User: The target is a YlxR family protein from a Clostridiaceae bacterium: MIKRQPLRMCVCCRERDEQRNLMRFVVSDGEVVPDPTGRAPGRGAYVCGKPECLEAVLKKRRLGQALKAGQGEAVEKAIAALQQAKE

The starting design is a 92-residue minibinder: QEFLNMTADERFDYFMDNIAPNYPKMDGETAMGFFLLAEYLEENGLLKYYTEDDVIEFLNFFEDYREENGYYLSEEEIEEVVEEFVRRKAAQ

Structure prediction before any mutation:
Amino acid sequence: MIKRQPLRMCVCCRERDEQRNLMRFVVSDGEVVPDPTGRAPGRGAYVCGKPECLEAVLKKRRLGQALKAGQGEAVEKAIAALQQAKE
Amino acid sequence: QEFLNMTADERFDYFMDNIAPNYPKMDGETAMGFFLLAEYLEENGLLKYYTEDDVIEFLNFFEDYREENGYYLSEEEIEEVVEEFVRRKAAQ
């Protein structure tokens, strides 16, 4: 039996879901980076895969806002890969 | 007060654009905490009594709670923190 993870909130659309269903990001050396395992230590923020949410990450810098950190190429690559998978 | 005229989505966007940039201890759980506070206040007719400074006070209260009790709180635990904060503010 798989234990339910606590609900986390997408910082773009505010929908709650289990952590395993969201993309987790953390801060490394002042920059936001993806955490694909979900096990990286420290503060995190979460985004769902909806197209409007992925766009908001890039357009509004939602992850940089949520983590108070720089948002650059690592996030751009992660979002681009998710946008391609959804198309 | 402009919060009374905003939707929940607009309040969250306002928080992220105008309050969060000046708050040093942001993460996704902090953003969730704000959203649940705003929902609670709206549901209870209390939004009109809260200022931006009160929101900052909540963020500090929430961070103090997490420092003592841990991160990765359940939604129910966060709701309990919100309720306690509001109860304390009402007693002031």
């Amino acid at each position: 039996m798989i234990k339910r993870q606590p609900l986390r909130m997408c910082v773009c659309c505010r929908e709650r879901d289990e952590q395993r269903n969201l993309m987790r990001f953390v801060v490394s050396d002042g920059e936001v980076v993806p955490d694909p395992t979900g096990r990286a230590p420290g503060r995190g923020a979460y985004v769902c895969g909806k197209p409007e949410c992925l766009e908001a990450v890039l357009k509004k810098r939602r992850l940089g806002q949520a983590l108070k950190a720089g948002q650059g190429e690592a996030v751009e690559k992660a979002i681009a890969a998710l946008q391609q998978a959804k198309e | 007060q402009e919060f009374l005229n905003m939707t929940a989505d607009e309040r969250f966007d306002y928080f992220m654009d105008n309050i969060a940039p000046n708050y040093p201890k942001m993460d996704g759980e902090t953003a969730m905490g704000f959203f649940l506070l705003a929902e609670y206040l709206e549901e209870n007719g209390l939004l009109k009594y809260y200022t931006e400074d009160d929101v900052i006070e909540f963020l500090n209260f929430f961070e103090d709670y997490r420092e003592e009790n841990g991160y990765y709180l359940s939604e129910e635990e966060i709701e309990e923190v919100v309720e306690e904060f509001v109860r304390r503010k009402a007693a002031q």

How does it sit?

Model: Its first two helices lie against the target's M9, V11, R14 and R62, the loop between them meets R43, G44 and A66, and acidic side chains pair with several target arginines. All structures and binding effects here are computed and would need checking by experiment. Swaps are always in the binder, and the partners they touch belong to the target.

User: What about E29R with E75F? E29 forms a salt bridge with R8, and E75 with R16.

Model: This mutant is predicted to diminish binding sharply, and no reliable pose emerges. Both bridging acids go, and a positive charge probably ends up facing R8.

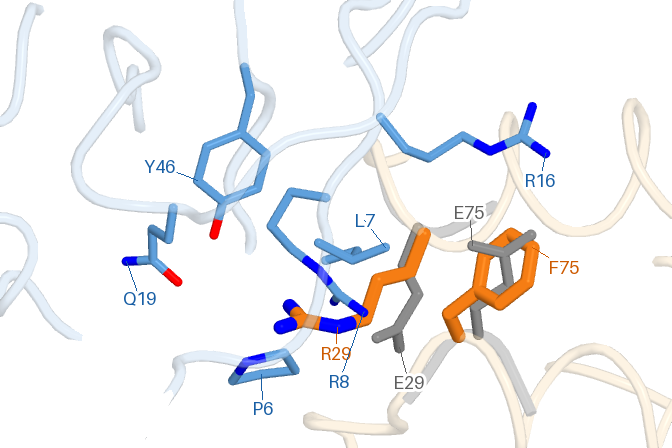
E29R and E75F overlaid on the earlier pose near R8 and R16, with old side chains gray, new ones orange and target residues blue. These views use one predicted model apiece and draw its polar contacts as dashes; the discussion ignores those that don't recur across predictions.

User: And D27T with G28L? Loop residue D27 pairs with R43, and the backbones of D27 and G28 hydrogen-bond to A66 and G44.

Model: Predicted binding diminishes greatly, with no dependable placement. Threonine lacks the charge, and leucine may crowd a close backbone approach.

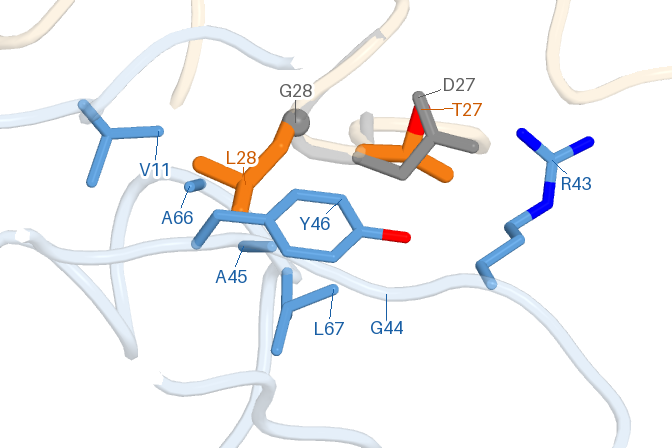
D27T and G28L overlaid on the earlier pose near R43, G44 and A66.

User: M16H with P21D? In helix 1, M16 rests against R62, Q65 and A66, while P21 has a backbone hydrogen bond to K68.

Model: The pair is predicted to diminish binding severely, leaving the pose uncertain. Histidine may fit poorly where flexible, nonpolar methionine lay.

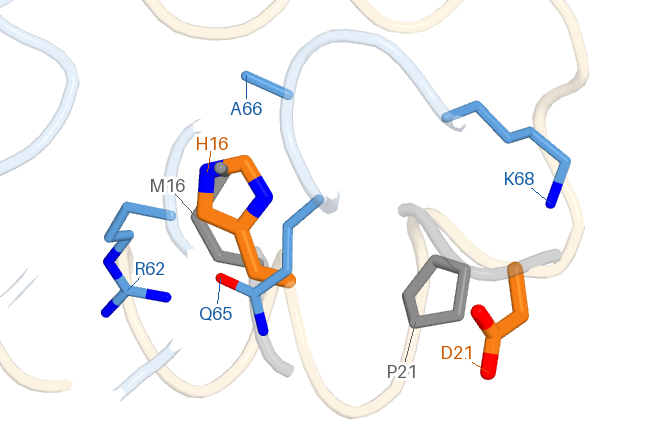
M16H and P21D overlaid on the earlier pose near R62, Q65, A66 and K68.

User: M16L with Y72D? M16 has those same partners, and loop residue Y72 hydrogen-bonds to R24.

Model: This is predicted to boost binding and becomes the reference. L16 still lies against R62 and Q65, while D72 grazes P6 and R8. Leucine's nonpolar fit or the added negative charge could be responsible.

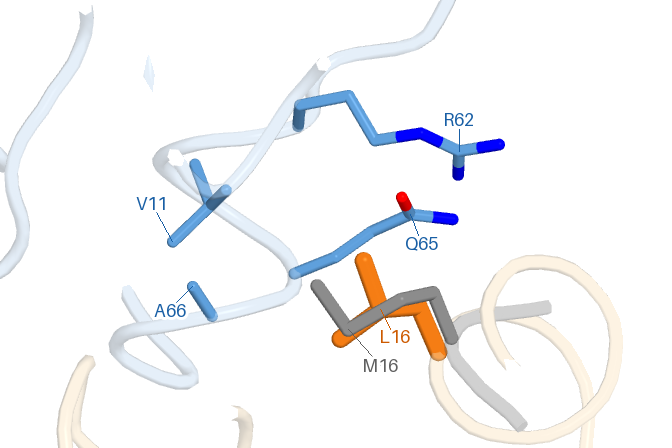
M16L beside the target's R62, Q65 and A66.

User: F35A with D72Y? F35 in helix 2 covers M9 and R14; D72 only skims the target.

Model: Predicted binding is essentially unchanged, so the reference stays. A35 keeps only M9, while Y72 regains R24 and bonds to G42's backbone. Losses and gains may cancel.

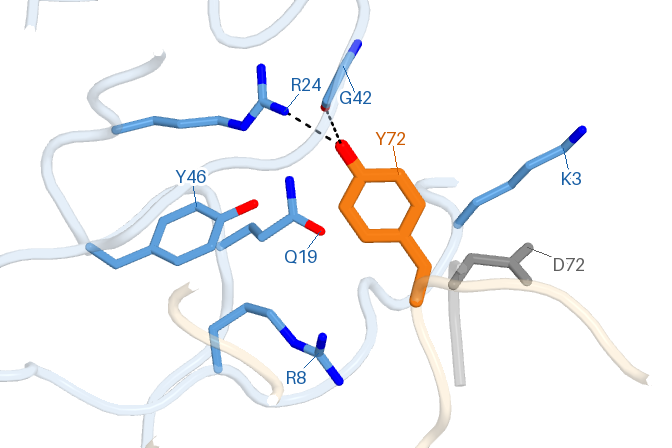
D72Y near the target's R8, R24 and G42.

User: D9L with E29R? D9 in helix 1 pairs with R14, and E29 with R8.

Model: Binding is predicted to diminish steeply, and no trustworthy pose remains. Again, two target arginines presumably lose their counter-charges.

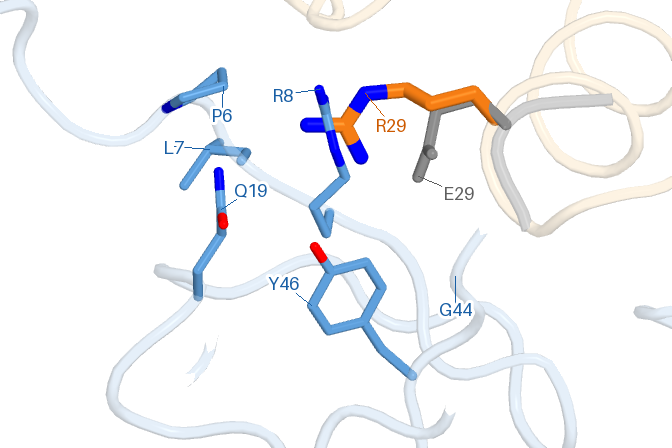
E29R overlaid on the earlier pose near R8 and G44.

User: A20E with E29Q? A20 brushes Q65 and K68, and E29 bridges to R8.

Model: Together they are predicted to diminish binding heavily. E20 gains contact with K68, but Q29 hardly reaches R8, and the D17 bridge to R62 disappears. Position 29 seems to need charge, beyond mere polarity.

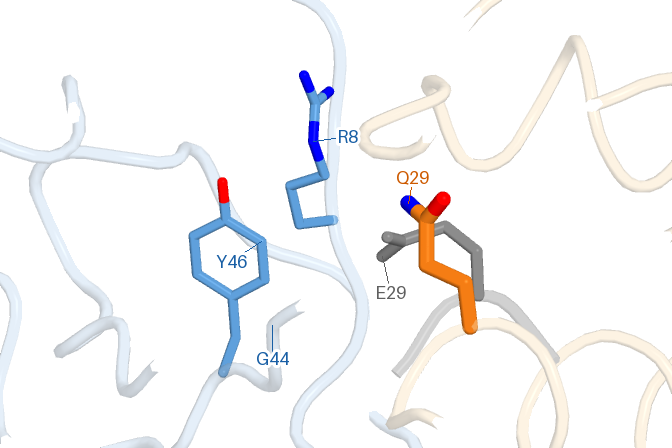
E29Q beside the target's R8 and G44.

User: F12L with E63S? F12 in helix 1 sits on M9, V11 and R14; E63 in helix 3 pairs with R43.

Model: The prediction is diminished binding. L12 misses V11 and S63 makes no lasting contact, so reduced nonpolar coverage, the lost bridge or both may matter.

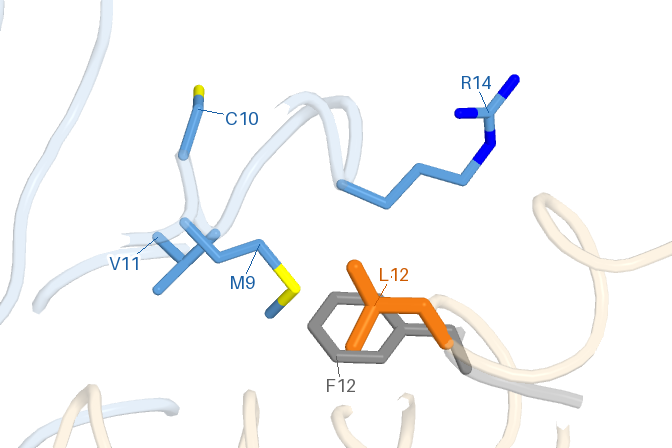
F12L against the target's M9, V11 and R14.

User: D13N with R66N? D13 bridges to R62, while the binder's R66 sits near the like-charged R43.

Model: They are predicted to diminish binding substantially. N13 keeps just a hydrogen bond to R62, and N66 makes no steady contact. Losing the bridge plausibly outweighs any relief from repulsion.

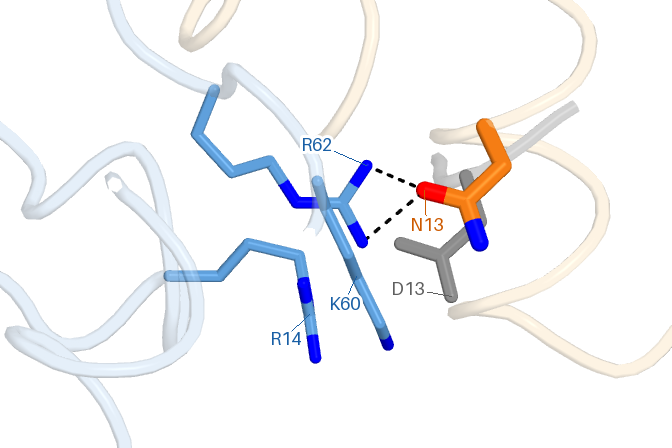
D13N near the target's K60 and R62.

User: N22D with L36F? N22 lightly touches K68, and L36 in helix 2 grazes R16.

Model: Expected binding diminishes. D22 still only brushes K68, while F36 settles against R16 and E29 packs less against R8. These contacts offer no clear explanation.

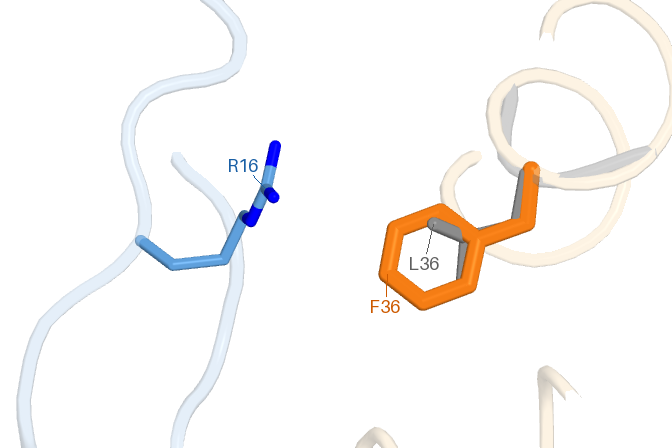
L36F beside the target's R16.

User: N22R with E29R? Their present partners are K68, faintly, and R8.

Model: Predicted binding is drastically diminished, without a credible pose. Both arginines would face positive residues. Every mutant altering E29 shows a large drop, implicating that position, though it never changes alone.

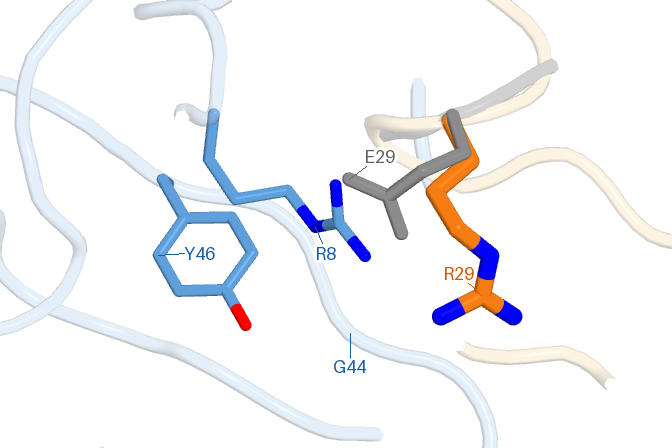
E29R overlaid on the earlier pose near R8, G44 and Y46.

User: D9E with M32Q? D9 pairs with R14, and M32 in helix 2 leans on M9 and R16.

Model: The predictions show a boost in binding, making this the reference. E9 preserves the bridge, Q32 touches M9 and hydrogen-bonds to L7's backbone, and the binder's E39 now pairs with R16. The added polar bonds may help, though neither swap is isolated.

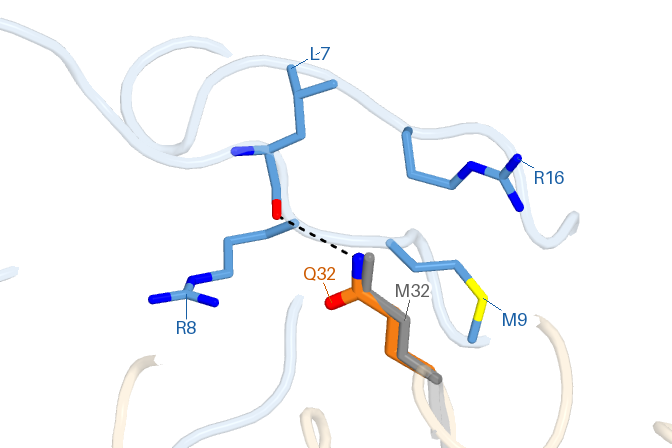
M32Q among the target's L7, R8, M9 and R16.

User: P21V with A31P? P21's backbone bonds to K68, and A31 skims M9 and V11.

Model: This combination is predicted to diminish binding markedly. V21 keeps the bond, P31 only grazes M9, and the E39 bridge goes. Proline may distort helix 2.

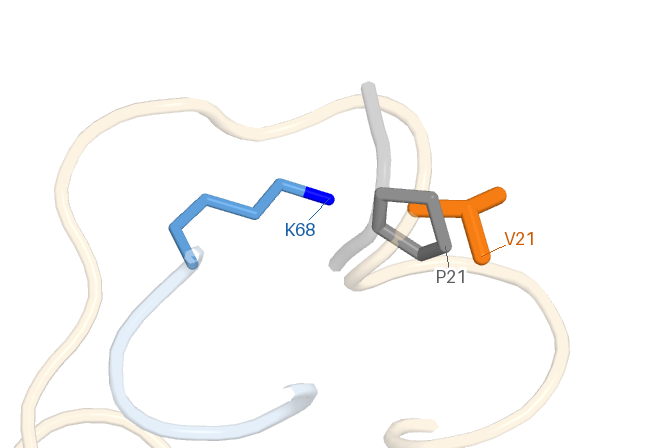
P21V beside the target's K68.

User: D27Y with Y71Q? Both loop residues lie against R43, D27 with a salt bridge.

Model: Binding is expected to diminish considerably. Y27 retains the packing and the backbone bond to A66, and Q71 hydrogen-bonds to R43. The bridge is gone, however, as it would be with threonine, suggesting that the charge matters.

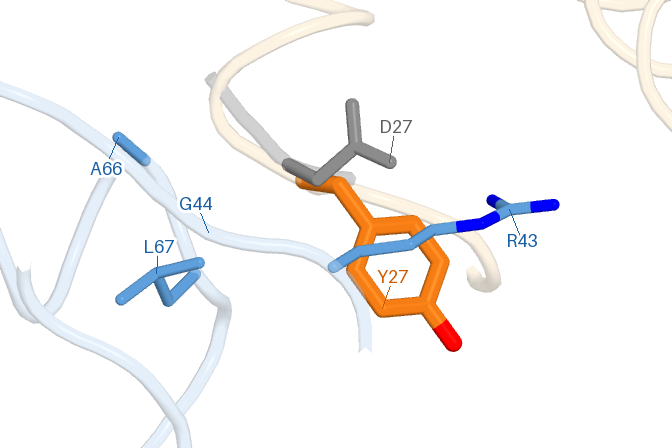
D27Y near the target's R43 and A66.

User: E9D with A31L? E9 bridges to R14, and A31 just reaches M9 and V11.

Model: The predicted effect is greatly diminished binding. D9 keeps the bridge, while L31 presses against V11 and A66, and the binder's M26 loses A66. Earlier references carry D9, so crowding by leucine is the likelier cause.

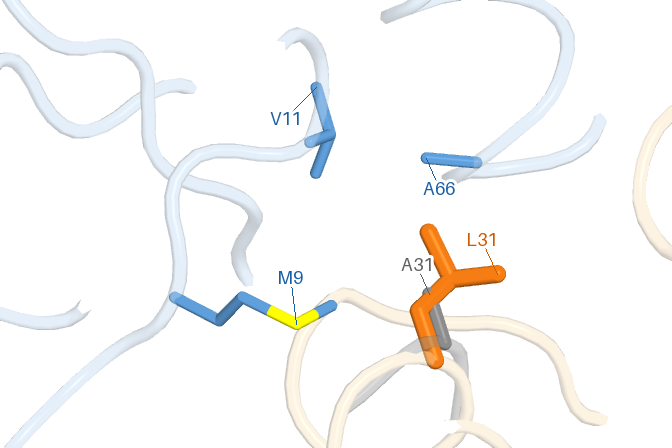
A31L near the target's M9, V11 and A66.

User: E9Q with D13Q? These acids pair with R14 and R62.

Model: Modelled binding diminishes sharply, and the pose becomes unreliable. Neutral amides probably cannot replace helix 1's charge pairs.

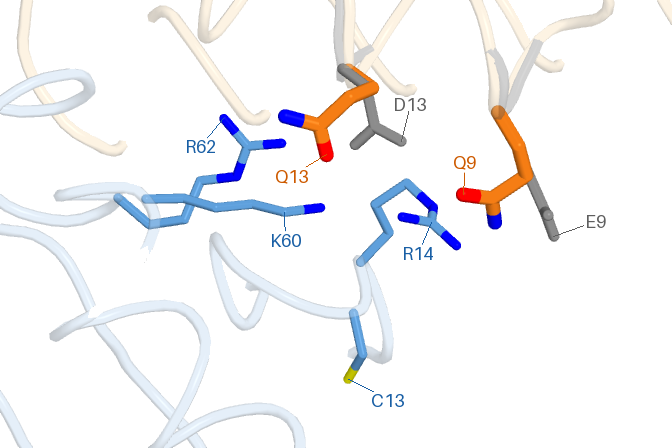
E9Q and D13Q overlaid on the earlier pose near R14 and R62.

User: L36Y with E63S? L36 grazes R16, and E63 pairs with R43.

Model: This mutant is predicted to diminish binding. Y36 lies against R16, but the E39 bridge to that arginine vanishes, and S63 loses R43. Both swaps echo earlier setbacks, so either could contribute.

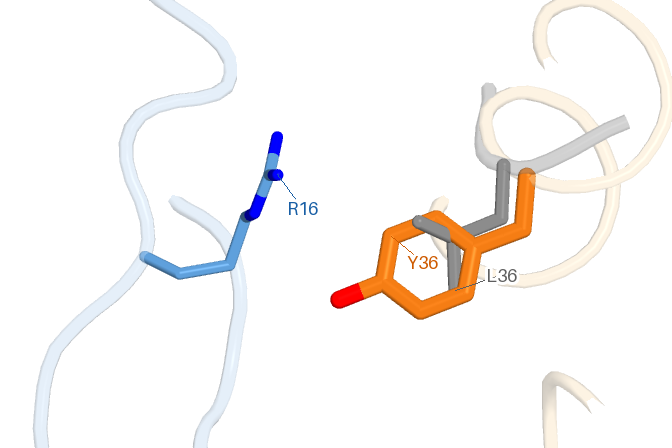
L36Y beside the target's R16.

User: L36I with E43K? L36 brushes R16, while the binder's E43 in helix 2 has no steady partner.

Model: These swaps are predicted to boost binding, and the mutant becomes the reference. Neither new residue touches the target consistently, so contacts do not explain the gain.

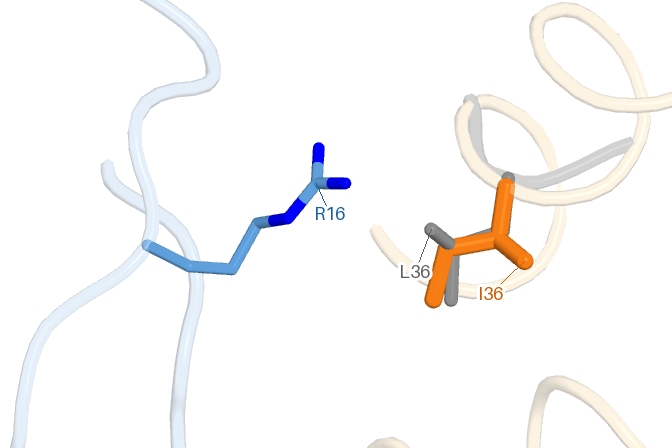
L36I near the target's R16.

User: Which design is best overall?

Model: The one carrying D9E, M16L, M32Q, L36I, E43K and Y72D: QEFLNMTAEERFDYFLDNIAPNYPKMDGETAQGFFILAEYLEKNGLLKYYTEDDVIEFLNFFEDYREENGYDLSEEEIEEVVEEFVRRKAAQ

It is predicted to bind far better than the start, with a confidently modelled interface in which D72 now pairs with R8.

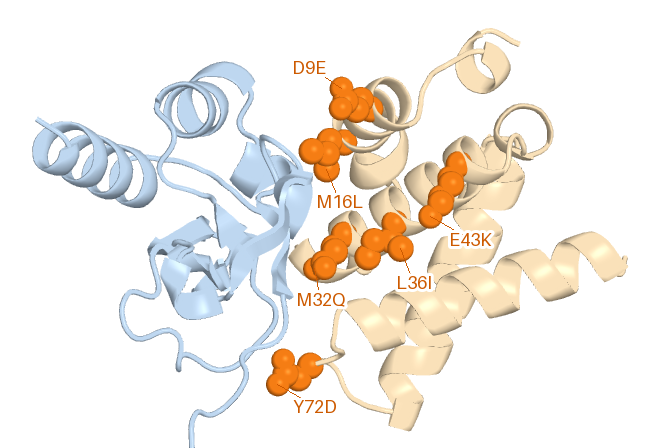
The final complex, with the target pale blue, the binder pale orange and changed side chains as orange spheres.

User: What does this target want from a binder?

Model: The predictions favor acids facing its arginines: binder position 9 for R14, 13 and 17 for R62, 27 and 63 for R43, 29 and 72 for R8, and 39 and 75 for R16. Support is strongest at 29, and also good at 9, 13 and 27, although swaps always come in pairs.

Between these charges, the favored design places F12 over the target's M9 and V11, L16 against R62 and Q65, and Q32 within bonding reach of L7's backbone. Small residues at binder positions 28 and 31 appear to let the chains approach closely, preserving backbone bonds to the target's G44 and A66. The predictions argue against neutralizing or reversing the key acids, adding bulk at 28 or 31, putting proline at 31, and placing aromatic rings at 36.